# Designing a nanobody against a Mucilaginibacter ester cyclase

Target, an ester cyclase from Mucilaginibacter: MNNTNKDFIIRWFTEVWNNSNPAVMDEMLHPDVKVHGVGETFTGSHLFKDFYDDFRKVYSNLKFDIEKMISEGDEIAALVNVFGIHTATGKEVHFSGVTIAKIEDGVLTSGWNYFDFLGLSKQVGNLEPEQLRK

Starting nanobody, numbered sequentially along the chain: QVQLQESGGGLVQAGGSLRLSCAASGSSRSFNRMGWYRQAPGKQRELVAHSTSDGSTNYADSVKGRFTISRDNAKNTVYLQMNSLKPEDTAVYYCNARRDYGNFGSFDYWGQGTQVTVSS

The predicted pose of the binder on its target:
């Protein structure tokens, strides 16, 4: 029964993202976690924390709502709806995607993240002014 | 939390030189791009120079040949050597650091700025 994997991923989104509790990452992420789908693949929980901080600087009032979960073995896939506010403009945003997590010995060792980031970017229209690009 | 700390600004005579430094702290991840922008009173912030992690550099036309950007990736630090300074170089100089996450987009950090004043 993969209810432990479901409880893990629910806790992950609830605590880390919805409750803005990044300290839980030290408990839930393997130090050498491999992360896919957020730019180039990287290894290290400290690098994921950098991504988390980057993302939360730009988007506030985040809510991750799990729509569906499918678990098999040591892996779980979660279909997630994300709601938030683009901090600089105050615009409400929403987008969806899938996180696949590999959980070994109670910690996340690999994650795959495939979200509609292009759709998110189009909602905010956030391009560098032409004079800054030059 | 990423913080950028500029240093090296000040008052200098025309024809003089200054070297700006900007160190990034609060992050273990390197930046895809680090650079310098400047803003004079009543003017828009403009690019001065940037350097990407692949070693590419880009300079504003007004500073080419006079300014040199360099990076120390191990220290997450970018430098701007400013030679042959002119009164029109007078501005607040801002450090910028950028991370790219593929189609997810780019995220910029900005320093507080350091004043450079070039007197005649």
């Amino acid at each position: 029964m993969n209810n432990t994997n479901k409880d893990f991923i629910i806790r992950w989104f609830t605590e880390v993202w919805n409750n803005s509790n990044p300290a839980v990452m030290d408990e839930m992420l393997h130090p050498d976690v491999k992360v896919h789908g957020v730019g180039e693949t990287f290894t290290g929980s400290h690098l994921f924390k950098d991504f988390y901080d980057d993302f939360r600087k730009v988007y506030s009032n985040l809510k991750f709502d799990i729509e569906k979960m499918i678990s098999e073995g040591d892996e779980i896939a979660a279909l997630v709806n994300v709601f938030g506010i683009h901090t600089a403009t105050g615009k409400e945003v929403h987008f969806s995607g899938v996180t696949i997590a590999k959980i070994e010995d109670g910690v996340l060792t690999s994650g795959w993240n495939y979200f509609d980031f292009l759709g998110l970017s189009k909602q905010v229209g956030n391009l560098e002014p032409e004079q800054l690009r030059k | 939390q990423v913080q950028l700390q500029e240093s090296g600004g000040g008052l200098v005579q025309a024809g003089g030189s200054l070297r700006l430094s900007c160190a990034a702290s609060g992050s273990s991840r390197s930046f895809n791009r680090m650079g310098w922008y400047r803003q004079a009173p009543g003017k828009q912030r403009e690019l001065v120079a940037h350097s990407t992690s692949d070693g590419s550099t880009n300079y504003a036309d007004s500073v080419k040949g006079r300014f040199t950007i360099s990076r120390d990736n191990a220290k997450n630090t970018v430098y701007l050597q400013m030679n042959s300074l002119k009164p029109e170089d007078t501005a607040v100089y801002y450090c910028n650091a950028r991370r790219d996450y593929g189609n997810f987009g780019s995220f910029d950090y900005w320093g507080q700025g350091t004043q450079v004043t070039v007197s005649s």

All structures and effects described here come from computer prediction, not from measurement.

## CDR3, CDR1 and the target helix around D54

Problem: Step 1 edits the binder's CDR3, with R to V at position 98 and Y to N at position 101. R98 has no stable target contact, while Y101 lies against target V38, F51 and D54 and hydrogen-bonds to D54 and, backbone to backbone, G39. What happens?

Solution: The modelled interface deteriorates sharply, and the binder cannot be placed reliably. Either edit could be responsible, so the starting design remains the reference, the best so far.

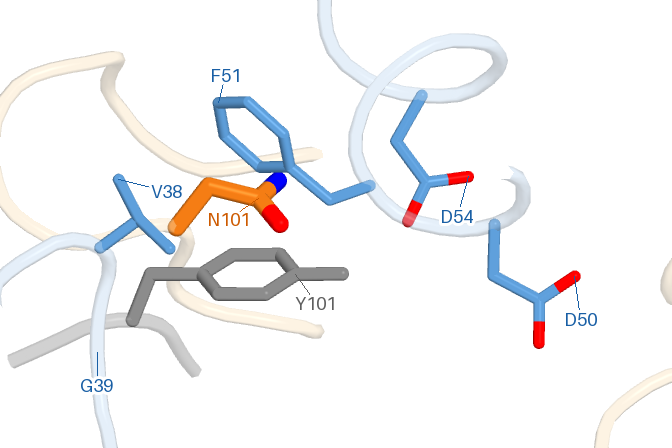
Y to N at position 101 near target V38, F51 and D54, with the old side chain gray, the new one orange and target residues blue. Dashes in these pictures mark polar contacts in a single prediction; the discussion ignores those that don't recur across predictions.

Problem: Step 2 makes S to V at position 27 in CDR1 and R to E at position 99 in CDR3. S27 hydrogen-bonds to target D50, and R99 forms a salt bridge with target D54. How does the pair fare?

Solution: It is predicted to be harmful and leaves the pose uncertain. Valine has no hydroxyl for D50, and glutamate probably repels D54.

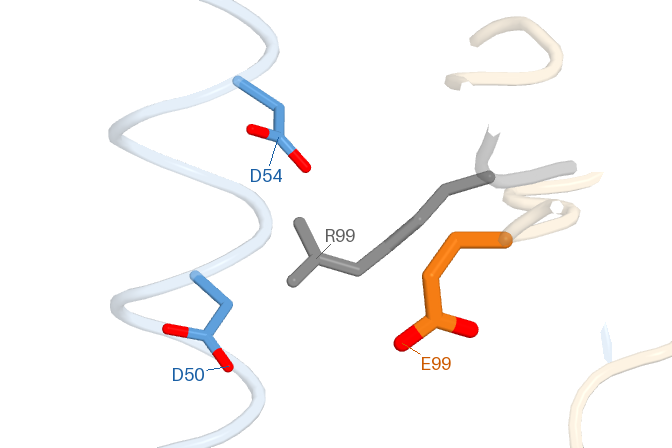
R to E at position 99, with target D50 and D54.

Problem: Step 3 combines N to I at position 103 with Y to H at position 109, both in CDR3. N103 grazes target F117, while Y109 rests on target D54 and K57 and hydrogen-bonds to D54. What follows?

Solution: This variant is expected to be a weaker binder, with no dependable pose. Histidine may cover the helix less well, but isoleucine could also be the cause.

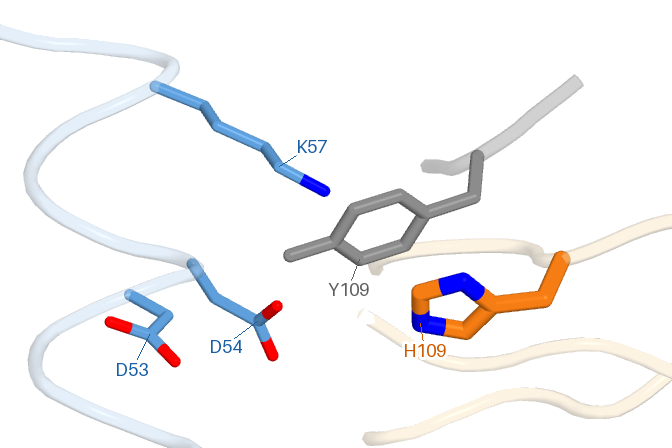
Y to H at position 109, with target D53, D54 and K57.

## CDR3 and the target's hydrophobic patch

Problem: Step 4 makes F to L at position 104 in CDR3 and Y to F at position 109. F104 sits against target F51, F55 and F117, and Y109 still contacts target D54 and K57. What is the effect?

Solution: The modelled interface improves greatly, and this design becomes the reference. L104 keeps all three aromatic partners, F109 keeps its packing without the hydrogen bond, and binder Q1 now meets target D53. Leucine may fit the patch more easily, though neither edit can be credited alone.

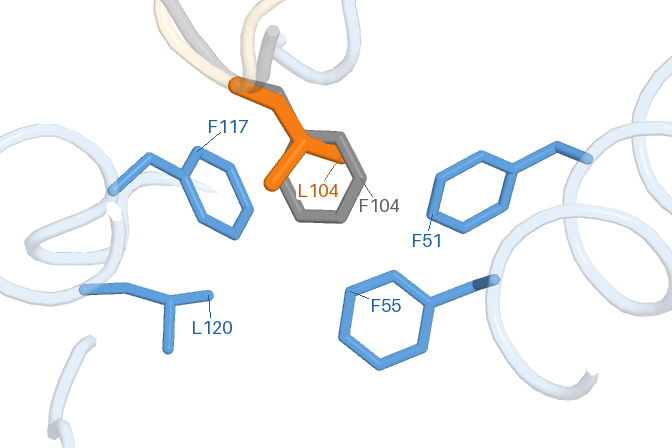
F to L at position 104, with target F51, F55 and F117.

Problem: Step 5 pairs R to G at position 33 in CDR1 with L to N at position 104. R33 only brushes target P129, whereas L104 nestles among the target phenylalanines. How does binding respond?

Solution: A much weaker binder is expected, and no clear pose emerges. A polar amide probably suits this oily patch poorly, and glycine may also loosen CDR1.

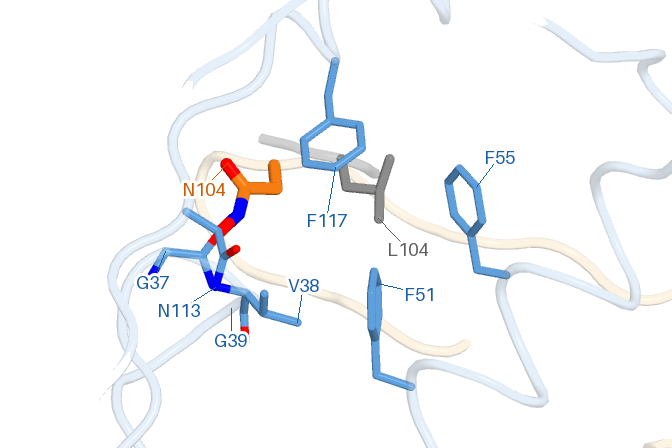
L to N at position 104, with target V38, F51, F55 and F117.

## CDR3 beside the target loop at G39

Problem: Step 6 is G to S at position 102, where the binder lightly touches target G39. Does a side chain here matter?

Solution: The edit is predicted to be harmless but no gain, so the reference stays. S102 skims target G39 and E40, binder Y101 trades its backbone bond with G39 for packing, and binder L104 reaches target V38. These small changes may cancel out.

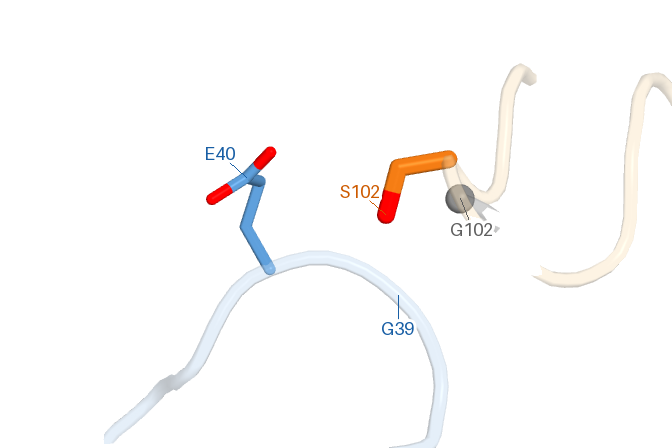
G to S at position 102, with target G39 and E40.

Problem: Step 7 makes R to Y at position 99 and Y to W at position 101. R99 packs and pairs with target D54, and Y101 contacts target G39, F51 and D54. What do the larger rings do?

Solution: They are predicted to be very harmful. Y99 still touches D54 but cannot form a salt bridge, and W101 keeps F51 and D54 but loses the G39 bond. The pose shifts: binder R29 gains a salt bridge to D54, while binder S27 and S28 release target D50. Lost charge and added bulk may both contribute.

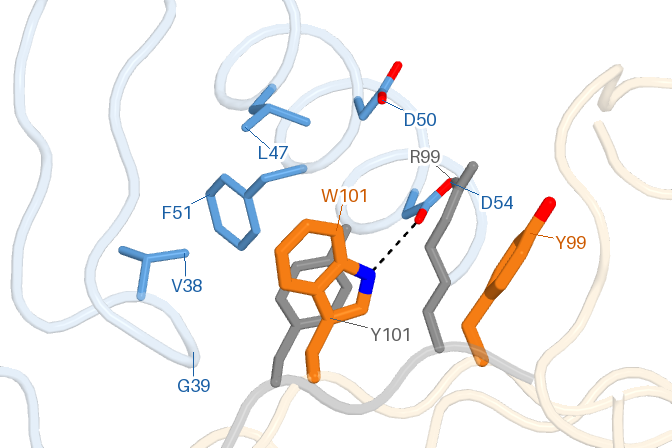
Y to W at position 101 and R to Y at position 99, with target G39, D50, F51 and D54.

Problem: Step 8 is Y to S at position 101, replacing the residue that lies on target F51 and D54 and hydrogen-bonds to G39 and D54. What results?

Solution: The design is expected to be a stronger binder and becomes the reference. S101 hardly reaches G39, and the pose shifts. Binder S27 and S28 lose their bonds to target D50, but R29 in CDR1 gains salt bridges to D50 and D54 and a hydrogen bond to the D50 backbone. Removing the ring probably lets this arginine settle between the acids.

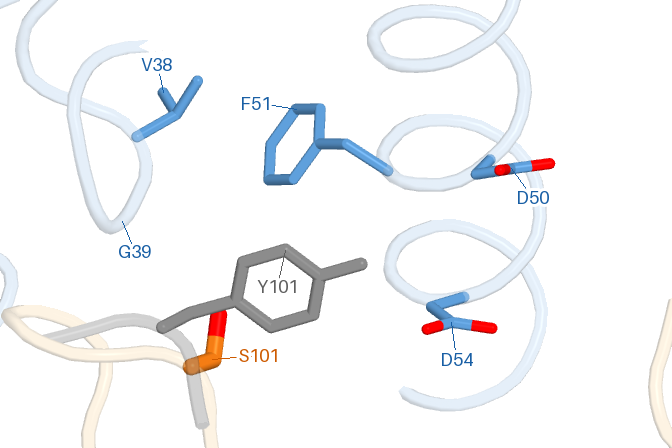
Y to S at position 101, with target G39, D50, F51 and D54.

## CDR3 across the helix face and neighboring loop

Problem: Step 9 makes N to Y at position 58 in CDR2 and F to W at position 107 in CDR3. N58 has no lasting target contact, while F107 covers target F51, D54, F55 and V58. How does this turn out?

Solution: The modelled interface deteriorates badly. Y58 stays clear of the target and W107 keeps the same partners, but binder R29 loses its hold on target D50. The larger ring may nudge the binder out of position, although it is not tested alone.

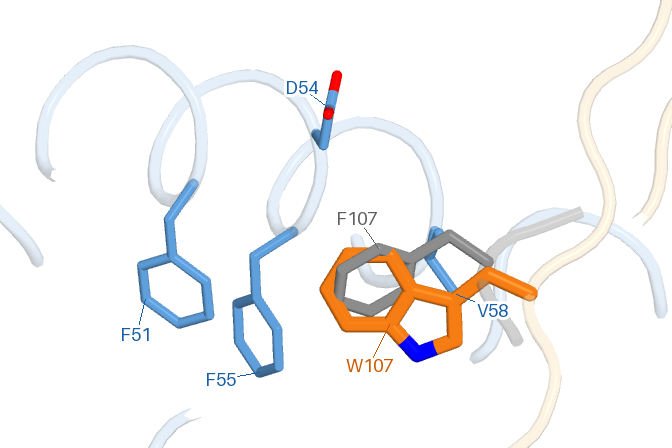
F to W at position 107, with target F51, D54, F55 and V58.

Problem: Step 10 makes N to D at position 103 and L to I at position 104. In the reference, N103 hydrogen-bonds to the backbone of target G37 and G39, and L104 contacts target V38, F51, F55 and F117. Do such similar residues change anything?

Solution: Together they are predicted to be strongly harmful, leaving no trustworthy pose. Aspartate lacks asparagine's side-chain hydrogen-bond donor, and isoleucine's branching near the backbone may fit poorly.

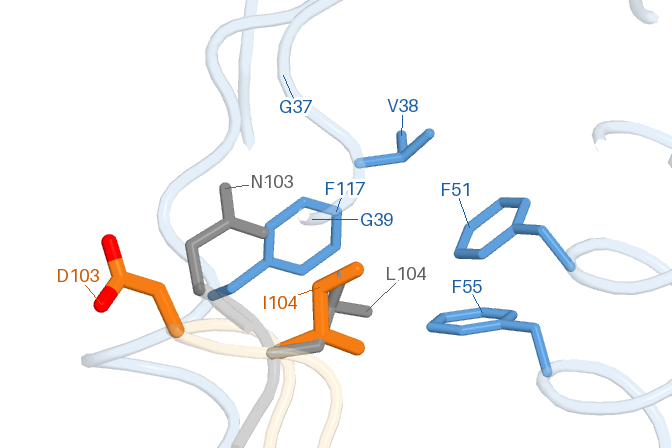
L to I at position 104 and N to D at position 103, with target G37, G39, F51, F55 and F117.

Problem: Step 11 joins G to Y at position 102 with F to L at position 107. G102 just reaches target G39, and F107 spans target F51, D54, F55 and V58. What happens?

Solution: The variant is expected to be a far weaker binder, and it adopts a different pose. Y102 lies on target G39 and E40, while L107 retains only D54. Leucine may be too small for the site, or tyrosine may displace the loop.

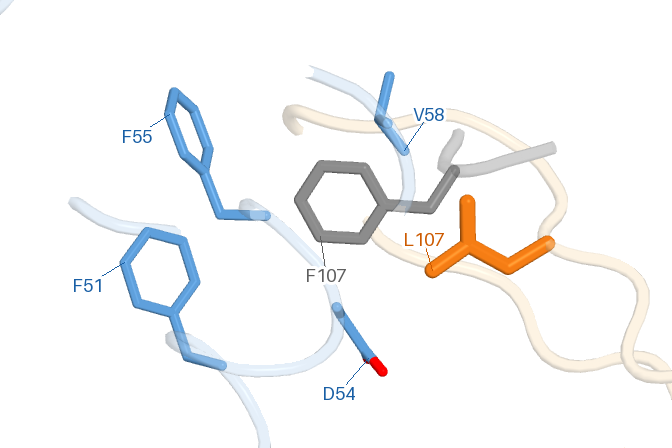
F to L at position 107, with target F51, D54, F55 and V58.

Problem: Step 12 is N to T at position 103, whose asparagine bonds to the backbone of target G37 and G39. How does threonine compare?

Solution: The modelled interface deteriorates severely, and the binder's placement becomes uncertain. This single edit shows that polarity is not enough. The amide's reach and geometry probably matter.

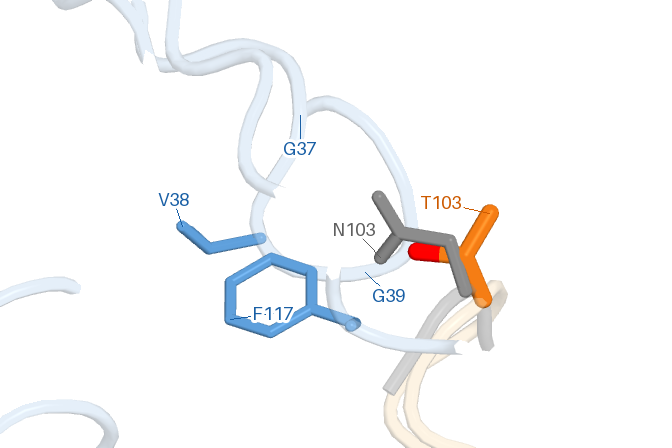
N to T at position 103, with target G37, V38 and G39.

## The helix from D50 to V58 and the adjoining patch

Problem: Step 13 makes R to H at position 99 and F to R at position 109. R99 pairs with target D54, and F109 lies along target D54, K57 and V58. What is the outcome?

Solution: The pair is predicted to be highly harmful, with no reliable pose. Histidine is shorter and mostly uncharged, so it is unlikely to preserve the salt bridge, and R109 may repel K57.

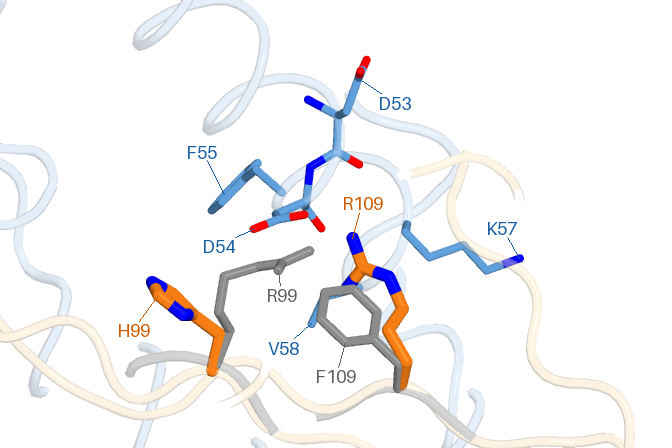
F to R at position 109 and R to H at position 99, laid onto the reference pose with target D54, K57 and V58.

Problem: Step 14 combines Y to D at position 59 in CDR2 with L to M at position 104. Y59 makes no consistent target contact, while L104 touches target V38, F51, F55 and F117. What changes?

Solution: The modelled interface holds about level, and the reference is kept. D59 remains off the target, and M104 keeps every partner except F55. A flexible hydrophobic chain seems able to stand in for leucine.

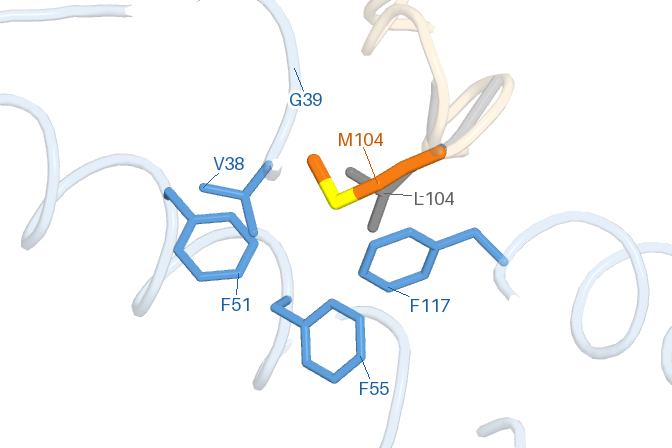
L to M at position 104, with target V38, F51, F55 and F117.

Problem: Step 15 is F to I at position 109, where the ring rests on target D54, K57 and V58. What does another hydrophobic residue do?

Solution: A much weaker binder is expected, and the pose is unresolved. Hydrophobicity alone appears insufficient, perhaps because a broad, nonpolar ring covers these side chains better.

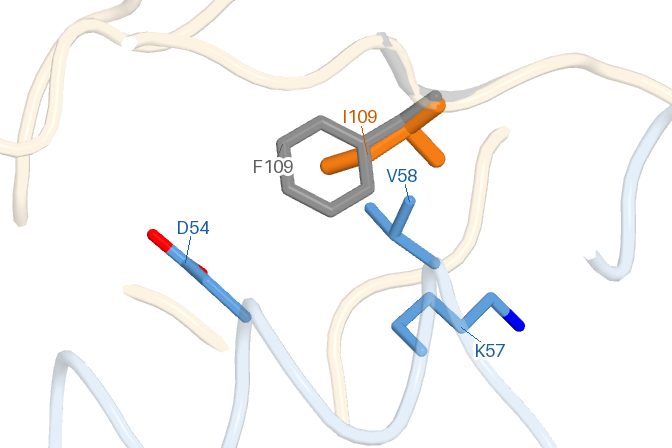
F to I at position 109, laid onto the reference pose with target D54, K57 and V58.

Problem: Step 16 makes R to K at position 29 and F to K at position 107. R29 bridges target D50 and D54, and F107 covers target F51, D54, F55 and V58. How do the lysines fare?

Solution: The modelled interface deteriorates steeply, without a convincing pose. K29 keeps the charge but offers fewer ways to hydrogen-bond, while K107 would bring a charge into a largely hydrophobic site. Either could explain the loss.

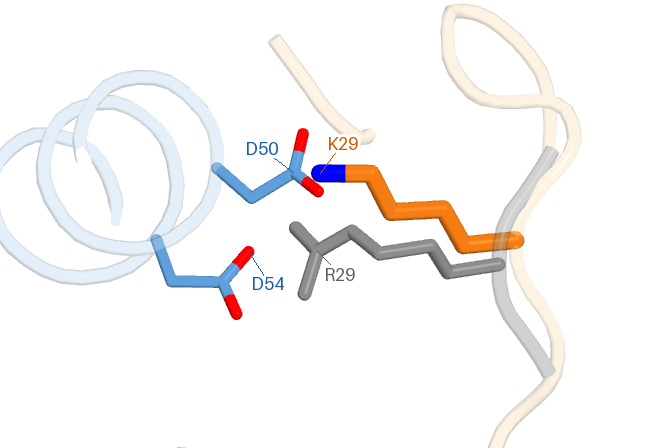
R to K at position 29, laid onto the reference pose with target D50 and D54.

## What this target wants from a binder

The best design comes from step 8 and carries Y to S at position 101, F to L at position 104 and Y to F at position 109. It is expected to be a much stronger binder than the start, although its modelled interface is only moderately certain.

Final nanobody: QVQLQESGGGLVQAGGSLRLSCAASGSSRSFNRMGWYRQAPGKQRELVAHSTSDGSTNYADSVKGRFTISRDNAKNTVYLQMNSLKPEDTAVYYCNARRDSGNLGSFDFWGQGTQVTVSS

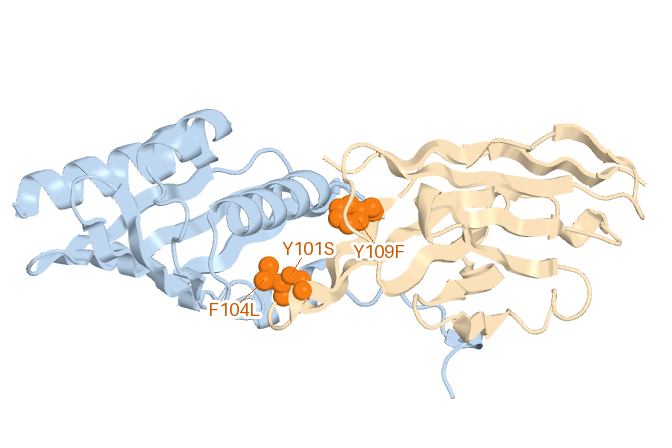
The final complex, with the target pale blue, the binder pale orange and side chains that differ from the start as orange spheres.

The predictions favor arginines at binder positions 29 and 99, facing the target's acidic D50 and D54, with a small serine at 101 that seems to leave them room. They favor leucine at 104, with methionine tolerated, against target V38, F51, F55 and F117, and phenylalanines at 107 and 109 along the helix from F51 to V58. Asparagine at 103 ties CDR3 to the backbone of target G37 and G39. At the edges, binder Q1 and V2 contact target K57, and binder D108 and W110 meet target L127.

The clearest things to avoid are threonine at 103 and isoleucine at 109, each predicted to be very harmful alone. Paired edits also argue, less firmly, against replacing either arginine, putting asparagine or isoleucine at 104, resizing the ring at 107, or placing a charge at 107 or 109.